# Fitting a minibinder to a helical patch on a TetR regulator

A leucine sits at the middle of this site on a Streptomyces TetR family transcriptional regulator, and side chains from one helix of a 75-residue minibinder gather around it. Every structure and outcome here is a prediction, with no binding measurements behind it.

Target sequence: MAKQHRAVRTRAALVQAASAQFDRDGYDGTSLAKVCKAAGISLGALTFHFSSKGELADAVMAEGRALTQATLLRVTARPGPALGKVVELTLELTRLLEKETSVRSAVRLARERPGTGGWSDIWLPVVQQLLDQAHANGQLRGGTRPADVTTLVEYLTAGAEAYLRRGLQAGAASGSGVAQLESIWRLALSGVCVEEAGVSGETGRAPGAGQAEPPLPAGPFGDDTSGSGGSGSGGVIHS

Starting binder: SNKKGFTAEEMDAFIDSVADEQRAKGKTAAQVMRAVYKAVKESGYLDDDGPEGQRRFDSVHAHLVKLRKFLEANE

A model of the two together, with the target as the first chain:
């Protein structure tokens, strides 16, 4: 019993120390000796848990990927318009990058290690599905292709990661990346969403042929009651 | 520091000799590994904090992984 609990804590300490070093120094810049020294863990304990730097990196990536998957599930389970879920997901992914060293390290390791899957492989298929739903529900402007919006999402998320990493190196306060991405989304959505007719009389438009002009969602940042019927958490953004 | 001036090959041989001694005494795989870790630490082979110390650490770690797997397979 005590040996089992100590082994779990020792493994977790190694993964945590490795996450910090992989995030800061990358895969090639990290050594097992440095990880052990940072964690206060012996060579013997390391040998018990990990057979290589690659195996330790795999454990770090698995932790970051698990957090990303949990975030994906939580956001997609909320009620609300599909386009709003896409925007919320990008904000939550950026929040993970700001707050979770294991997520930052997983993203970096995925870029640096040959033959590993990318971090975006976890969430891009769901983003594509949500954007296909937004399109089918008339939420995108005519002529806007869901695949192009998926690419926009990927570029914004990659840019947010790069911006955040540069800011962390310069000592910027956490939270600035999410606010920046919120501002960028306000700009981008004017080109993507069907513009709501004003609150004062907009439903009087002649119906277009079929789904040519999808209605604007209730706001990508606001709480929403359309769709699944569960209660959503309050919106943090106004449009 | 490295008190006997071990090369990597000599350190591997030293590790194996400590392991053989412990096995001859009927020790379990876990007991053998603990004795080996202690002997390596006492040798000072890993006391270098520079790039050479990192290379030694990696070399010893790789050998210890092989030893542990061997001992567990032959319990």
């Amino acid at each position: 019993m005590a040996k089992q609990h100590r082994a779990v804590r020792t493994r977790a300490a190694l993964v945590q120390a490795a996450s910090a070093q992989f995030d800061r120094d990358g895969y090639d810049g990290t050594s097992l000796a440095k990880v052990c020294k940072a964690a206060g863990i012996s060579l013997g304990a390391l040998t018990f848990h990990f057979s290589s730097k690659g195996e330790l990196a795999d454990a770090v990536m698995a932790e970051g990927r698990a957090l990303t998957q949990a975030t994906l599930l939580r956001v997609t389970a909320r009620p609300g318009p599909a386009l709003g879920k896409v925007v919320e997901l990008t904000l939550e992914l950026t929040r993970l990058l700001e707050k979770e060293t294991s997520v930052r390290s997983a993203v970096r390791l995925a870029r640096e290690r040959p033959g590993t899957g990318g971090w975006s492989d976890i969430w891009l298929p769901v983003v594509q599905q949500l954007l296909d739903q937004a399109h089918a529900n008339g939420q995108l402007r005519g002529g806007t292709r869901p695949a192009d919006v998926t690419t926009l999402v990927e570029y914004l998320t990659a840019g947010a990661e790069a911006y955040l990493r540069r800011g962390l190196q310069a000592g910027a306060a956490s939270g600035s990346g999410v606010a920046q991405l919120e501002s960028i989304w306000r700009l981008a959505l004017s080109g993507v969403c069907v513009e709501e007719a004003g609150v004062s009389g907009e439903t009087g438009r002649a119906p277009g042929a079929g789904q040519a002009e999808p209605p604007l969602p209730a706001g990508p940042f606001g709480d929403d009651t359309s769709g699944s019927g569960g209660s959503g958490s309050g919106g943090v953004i106004h449009s | 520091s490295n008190k006997k001036g071990f090369t990597a090959e000599e350190m591997d041989a030293f590790i194996d000799s400590v392991a053989d001694e412990q096995r001859a005494k009927g020790k379990t795989a876990a007991q053998v590994m603990r004795a080996v870790y202690k002997a390596v630490k006492e040798s000072g082979y890993l006391d270098d904090d520079g790039p050479e110390g990192q290379r030694r650490f990696d070399s010893v770690h790789a050998h210890l992984v092989k030893l542990r797997k061997f001992l567990e397979a032959n319990e």

That leucine is target L43, and it meets F57, V60, H61 and L64 on binder helix 3. Binder H61 also lies against target L32, L46, T47 and S51, and hydrogen bonds to the backbone of target F50. Each mutant is compared with the parent, meaning the best design up to that point.

## Helix 3 and its flanks

The first mutant is D58A/R68P, both on helix 3. In the parent, D58 grazes target L32, while R68 hydrogen bonds to the backbone of target T47. The pair is strongly disfavored by the calculation, and no reliable complex emerges. Proline cannot make that bond and tends to break helices, so it is the likelier culprit, though neither change is tested alone.

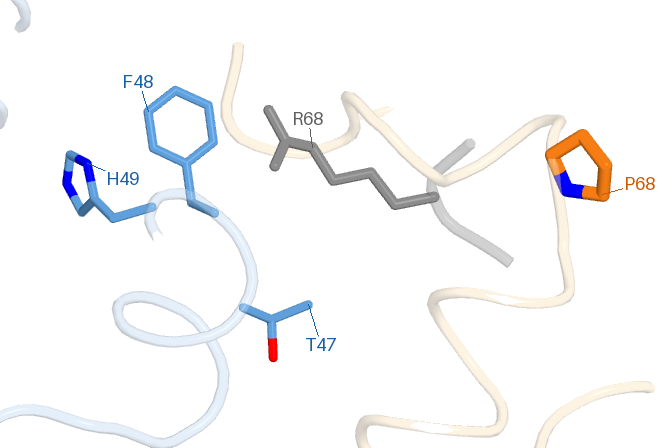
R68P laid onto the parent's pose, with the old side chain in gray, the new one in orange, and target T47, F48 and H49 in blue. Throughout, dashed lines are the polar contacts of just the one model drawn; only those that persist from model to model count as bonds in the text.

R68L changes only the arginine that reaches the target T47 backbone. By the model, this mutant is far less likely to bind, and its placement is uncertain. Leucine is comfortable in helices, so the trouble probably lies in losing a long, positively charged side chain.

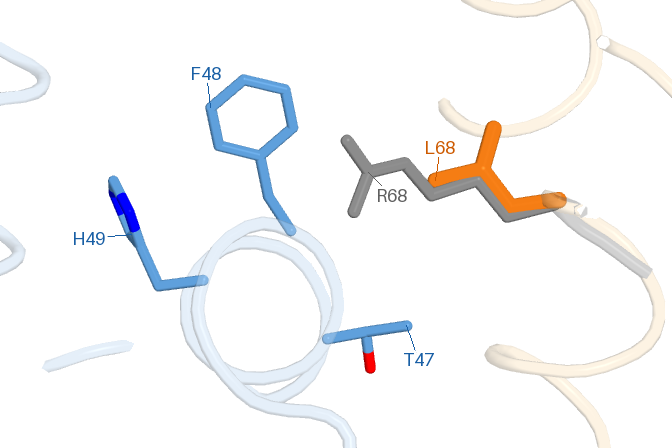
R68L overlaid on the parent's pose, beside target T47, F48 and H49.

L64F/K69E alters a helix 3 leucine resting on target L43 and a lysine that only brushes target S51. The calculation disfavors it and gives no dependable contacts. The ring may crowd L43, or the reversed charge may be unwelcome, but the two effects cannot be separated.

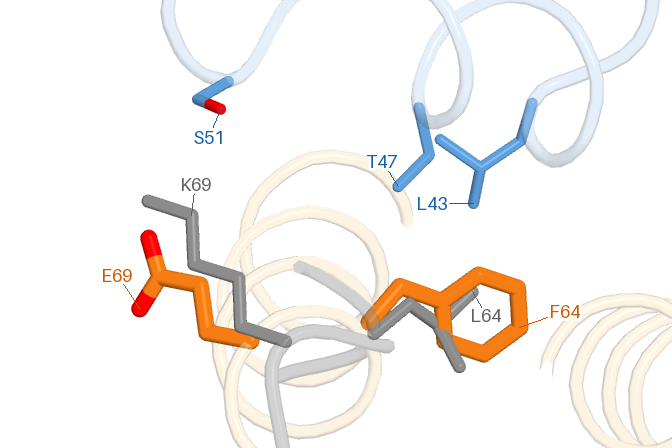
L64F/K69E with target L43, T47 and S51.

L64A trims that same leucine, next to target L43, to a methyl group. Binding becomes much less likely by the model, which cannot settle on an arrangement. Alanine is presumably too short to cover the target's nonpolar side chain.

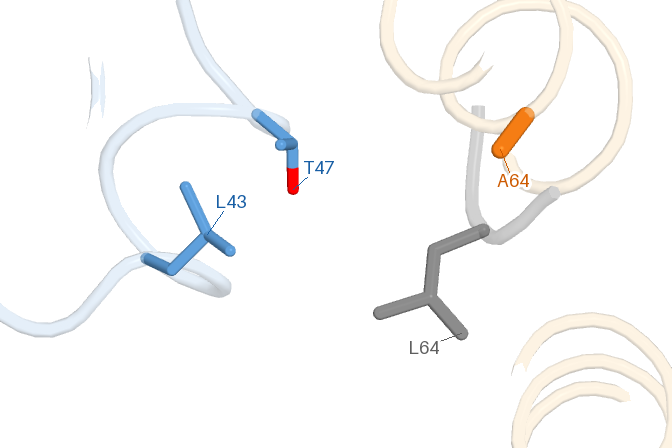
L64A near target L43 and T47.

With L64I, the side chain facing target L43 keeps its size and hydrophobicity but branches closer to the backbone. This is disfavored by the calculation, again without a trustworthy complex. Shape seems to matter as well as greasiness, and isoleucine's lower helix preference may contribute.

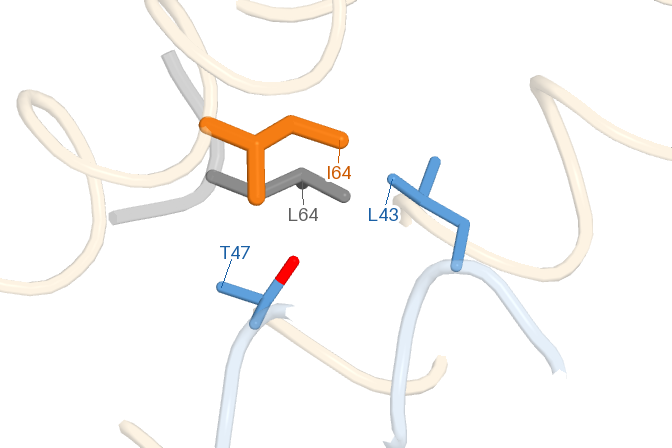
L64I beside target L43 and T47.

F57W enlarges the helix 3 ring that nestles among target L32, A33, C36, L43 and L46. The model rates the mutant far less likely to bind and finds no convincing fit. A plausible reading is that this hydrophobic pocket matches a phenyl ring too closely to accept an indole.

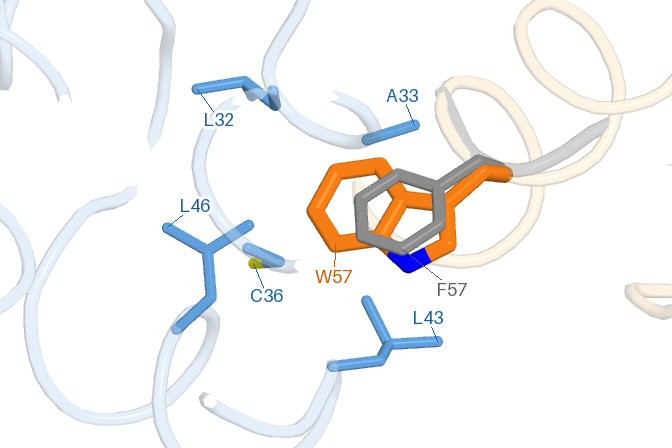
F57W laid onto the parent's pose among target L32, A33, C36, L43 and L46.

Y37Q/V65Y replaces the helix 2 tyrosine lying over target G44 and the helix 3 valine against target S51. The calculation disfavors the combination, leaving its contacts unresolved. Tyrosine may be too bulky for the valine's place, although this pair alone cannot assign blame.

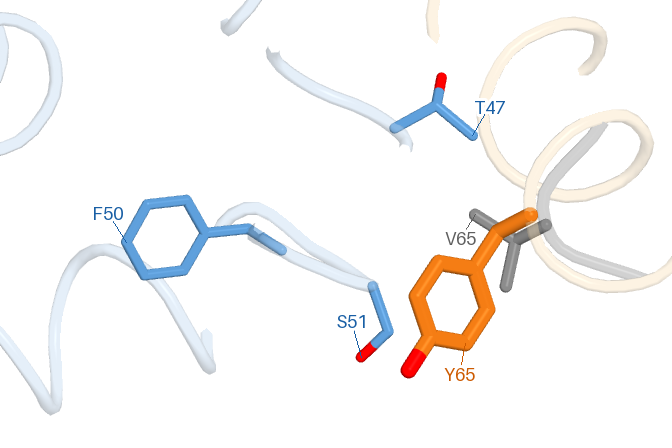
V65Y with target T47, F50 and S51.

R68I puts a branched hydrocarbon where arginine bonds to the target T47 backbone. It is heavily disfavored by the calculation, with no reliable docking. As with leucine, a nonpolar side chain appears to be a poor substitute for a flexible, charged one at this end of the helix.

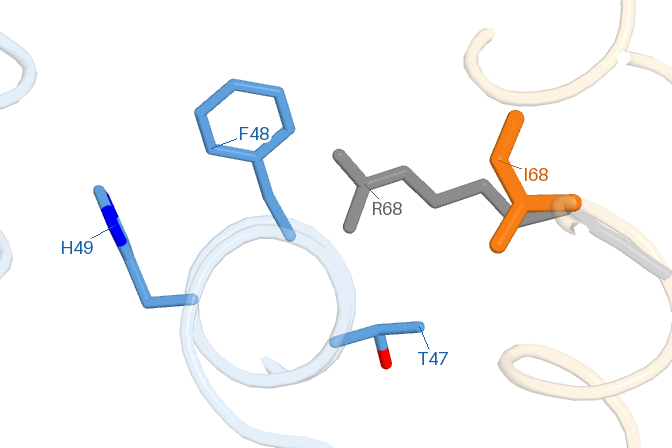
R68I superimposed on the parent's pose, near target T47, F48 and H49.

Q54W/R68V changes both ends of the helix 3 contact face. Q54 lightly touches target S31, A33 and K34, and R68 holds its bond to the target T47 backbone. By the model, the result is much less likely to bind, and its position is unclear. Valine fits the pattern of the other nonpolar residues at 68, so little can be concluded about the tryptophan.

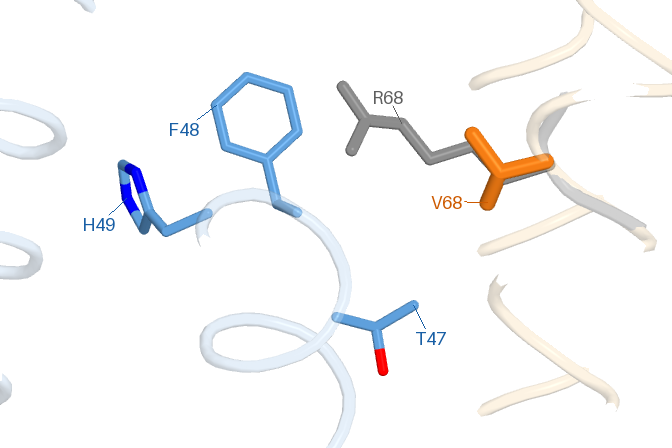
R68V laid onto the parent's pose, with target T47, F48 and H49.

Y37Q/R68K exchanges the tyrosine over target G44 for glutamine, and the arginine bonded to target T47 for lysine. The calculation favors this mutant, and it becomes the parent. Q37 still rests on G44, while K68 only skims T47, so the backbone hydrogen bond is apparently dispensable. Lysine may be tolerated because it keeps a positive charge on a flexible chain. The contacts do not explain the gain, and neither change can take sole credit.

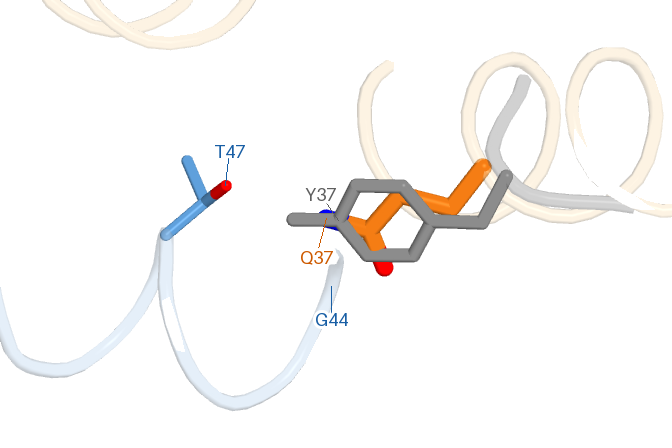
Y37Q beside target G44 and T47.

## The pocket and its polar rim

Q54E adds a negative charge early in helix 3, where the current parent's glutamine leans on target K34. The mutant is more likely to bind, by the model, and the change is carried forward. E54 forms a salt bridge with K34 and lies against both it and target S31. Glutamate and glutamine are nearly the same size, so charge pairing is the likely reason.

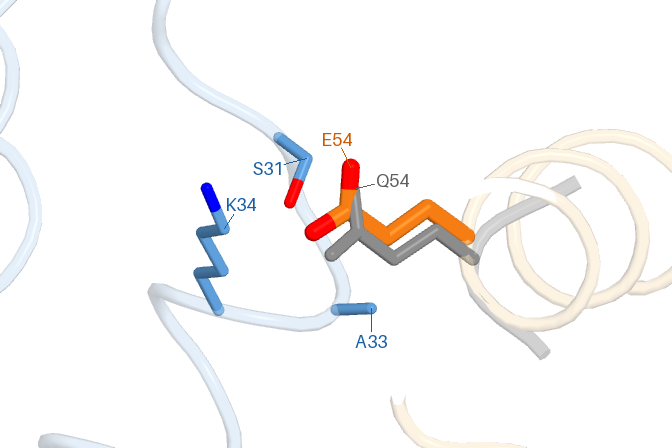
Q54E with target S31, A33 and K34.

F57L substitutes a smaller aliphatic side chain for the ring held by target L32, A33, C36, L43 and L46. The calculation strongly disfavors it and yields no dependable complex. Leucine probably fills too little of the pocket, despite being hydrophobic.

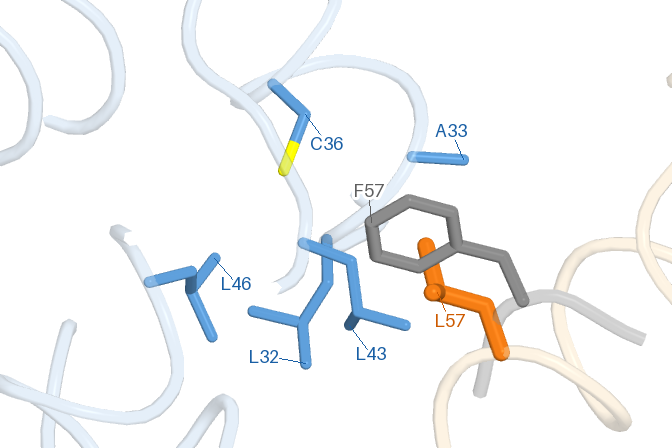
F57L among target L32, A33, C36, L43 and L46.

D49P sits in the binder loop before helix 3, where the aspartate makes a salt bridge with target K37. The model judges this mutant less likely to bind. P49 has no consistent contact with the target, so the lost charge pair is the simplest explanation, though proline could also reshape the loop.

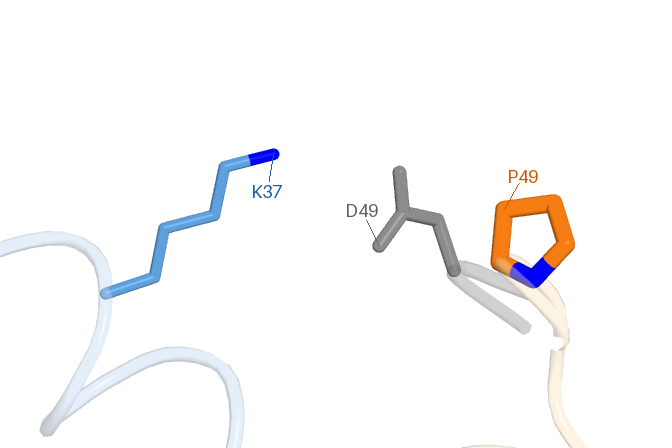
D49P and target K37.

L64N swaps the leucine against target L43 for a polar residue of roughly similar shape. It is sharply disfavored by the calculation, and the binder cannot be placed with confidence. An amide pressed against a leucine would give up water without gaining a hydrogen bond partner, which may account for the penalty.

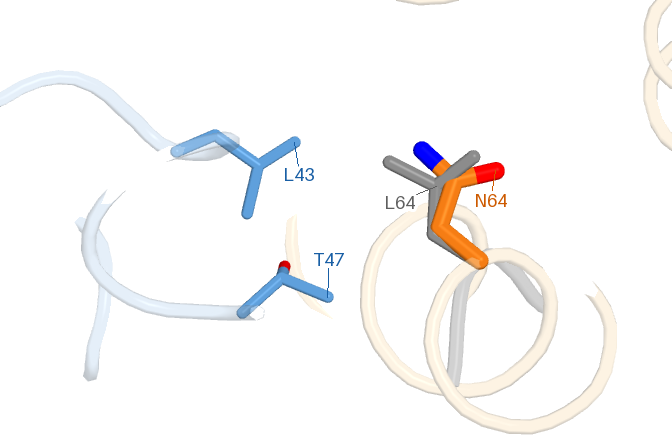
L64N next to target L43 and T47.

L46W/D58Y puts aromatic side chains at two marginal contacts. The binder's own L46, in a loop, grazes target L43, and D58 just reaches target L32. Binding is far less likely by the model, with no clear bound arrangement. Either ring could be crowding the interface, since a light contact need not mean there is spare room.

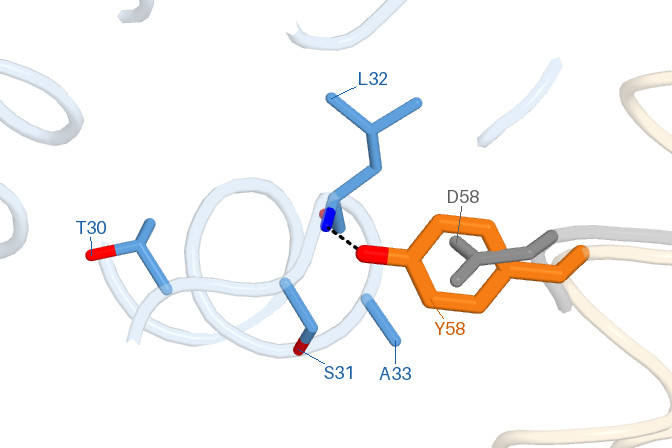
D58Y near target T30, S31, L32 and A33.

## Around target L43 and G44

Q37N shortens the helix 2 side chain resting on target G44 by one methylene. This change is favored by the calculation and joins the parent. N37 makes only glancing contact with target L43 and G44, so added packing does not explain the result. Perhaps a compact residue lets the neighboring helix 3 seat more easily.

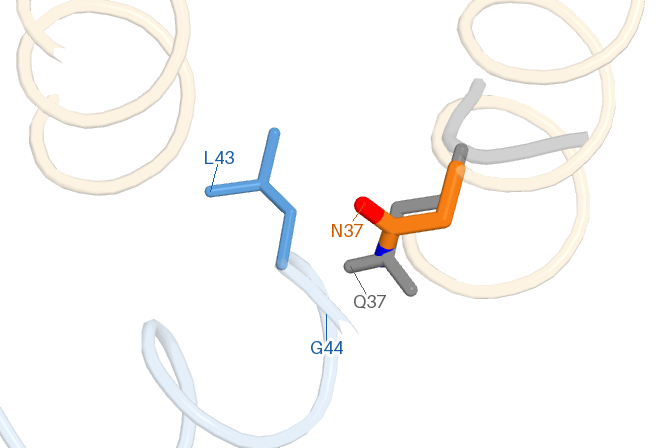
Q37N with target L43 and G44.

F57M offers a flexible thioether in place of the ring contacting target L32, A33, C36, L43 and L46. By the model, it is much less likely to bind. M57 retains only A33 and L43. Binder E54 picks up target A33 but loses its hydrogen bond to S31 and its salt bridge to K34, and binder D49 loses its bridge to target K37. The ring thus seems both to fill the pocket and to position the polar contacts around it.

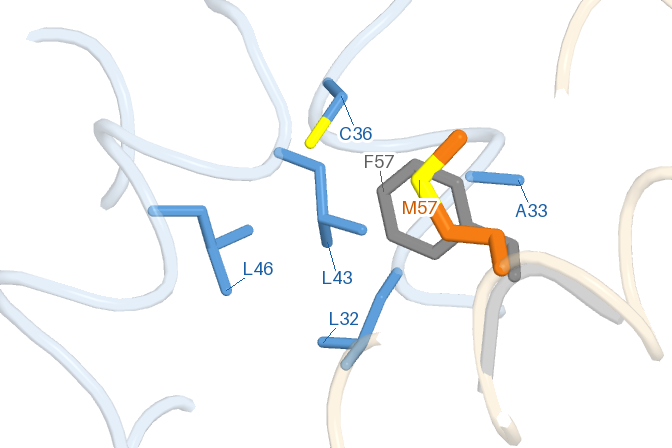
F57M among target L32, A33, C36, L43 and L46.

F57L is also tried on the parent carrying N37, whose phenylalanine touches those same pocket residues. The calculation disfavors it by a wide margin. L57 reaches target L32, A33 and L43 but misses C36 and L46. Binder E54 again gains contact with target A33, while the salt bridges to target K34 and K37 disappear. This suggests that an underfilled pocket shifts how the binder sits.

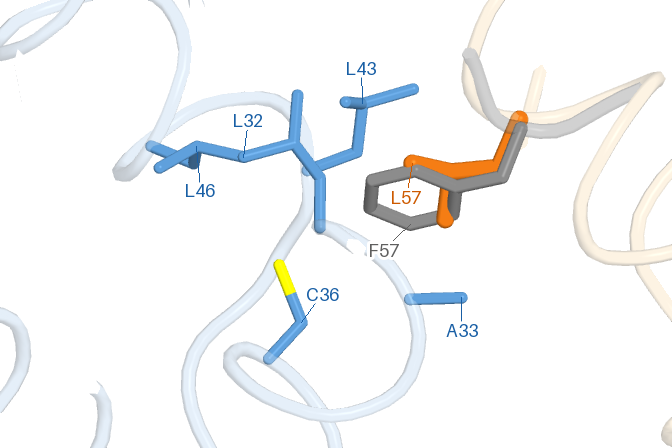
F57L with target L32, A33, C36, L43 and L46.

## The whole interface

The best design overall is Y37N/Q54E/R68K relative to the start. By the model it is far more likely to bind than the starting binder, and its interface is predicted with confidence.

Final binder: SNKKGFTAEEMDAFIDSVADEQRAKGKTAAQVMRAVNKAVKESGYLDDDGPEGERRFDSVHAHLVKLKKFLEANE

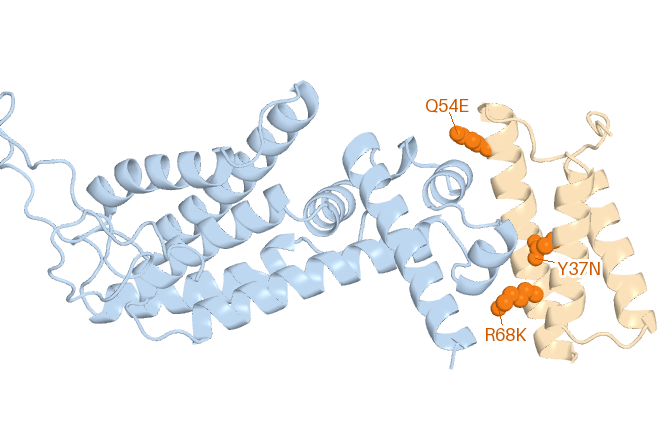
The final complex, with the target in pale blue, the binder in pale orange, and side chains that differ from the start as orange spheres.

The predictions favor a closely fitted hydrophobic core on binder helix 3. Position 57 does best with phenylalanine in the pocket of target L32, A33, C36, L43 and L46, while tryptophan, leucine and methionine all fall far behind. Position 64 prefers leucine against target L43 over alanine, asparagine or even isoleucine. Binder V60, H61 and V65 complete this face, but the first two are never varied and V65 changes only in a pair, so their preferences remain open.

Around that core, the model favors acidic residues at binder 49 and 54, facing target K37 and K34, and a small amide at binder 37 near target G44. At binder 68 it appears to prefer a long, positively charged side chain, and the final lysine lies against target F48. The predictions argue against nonpolar residues at 68 and proline at 49. They also suggest caution with extra aromatic bulk along the interface, although that evidence comes from paired changes.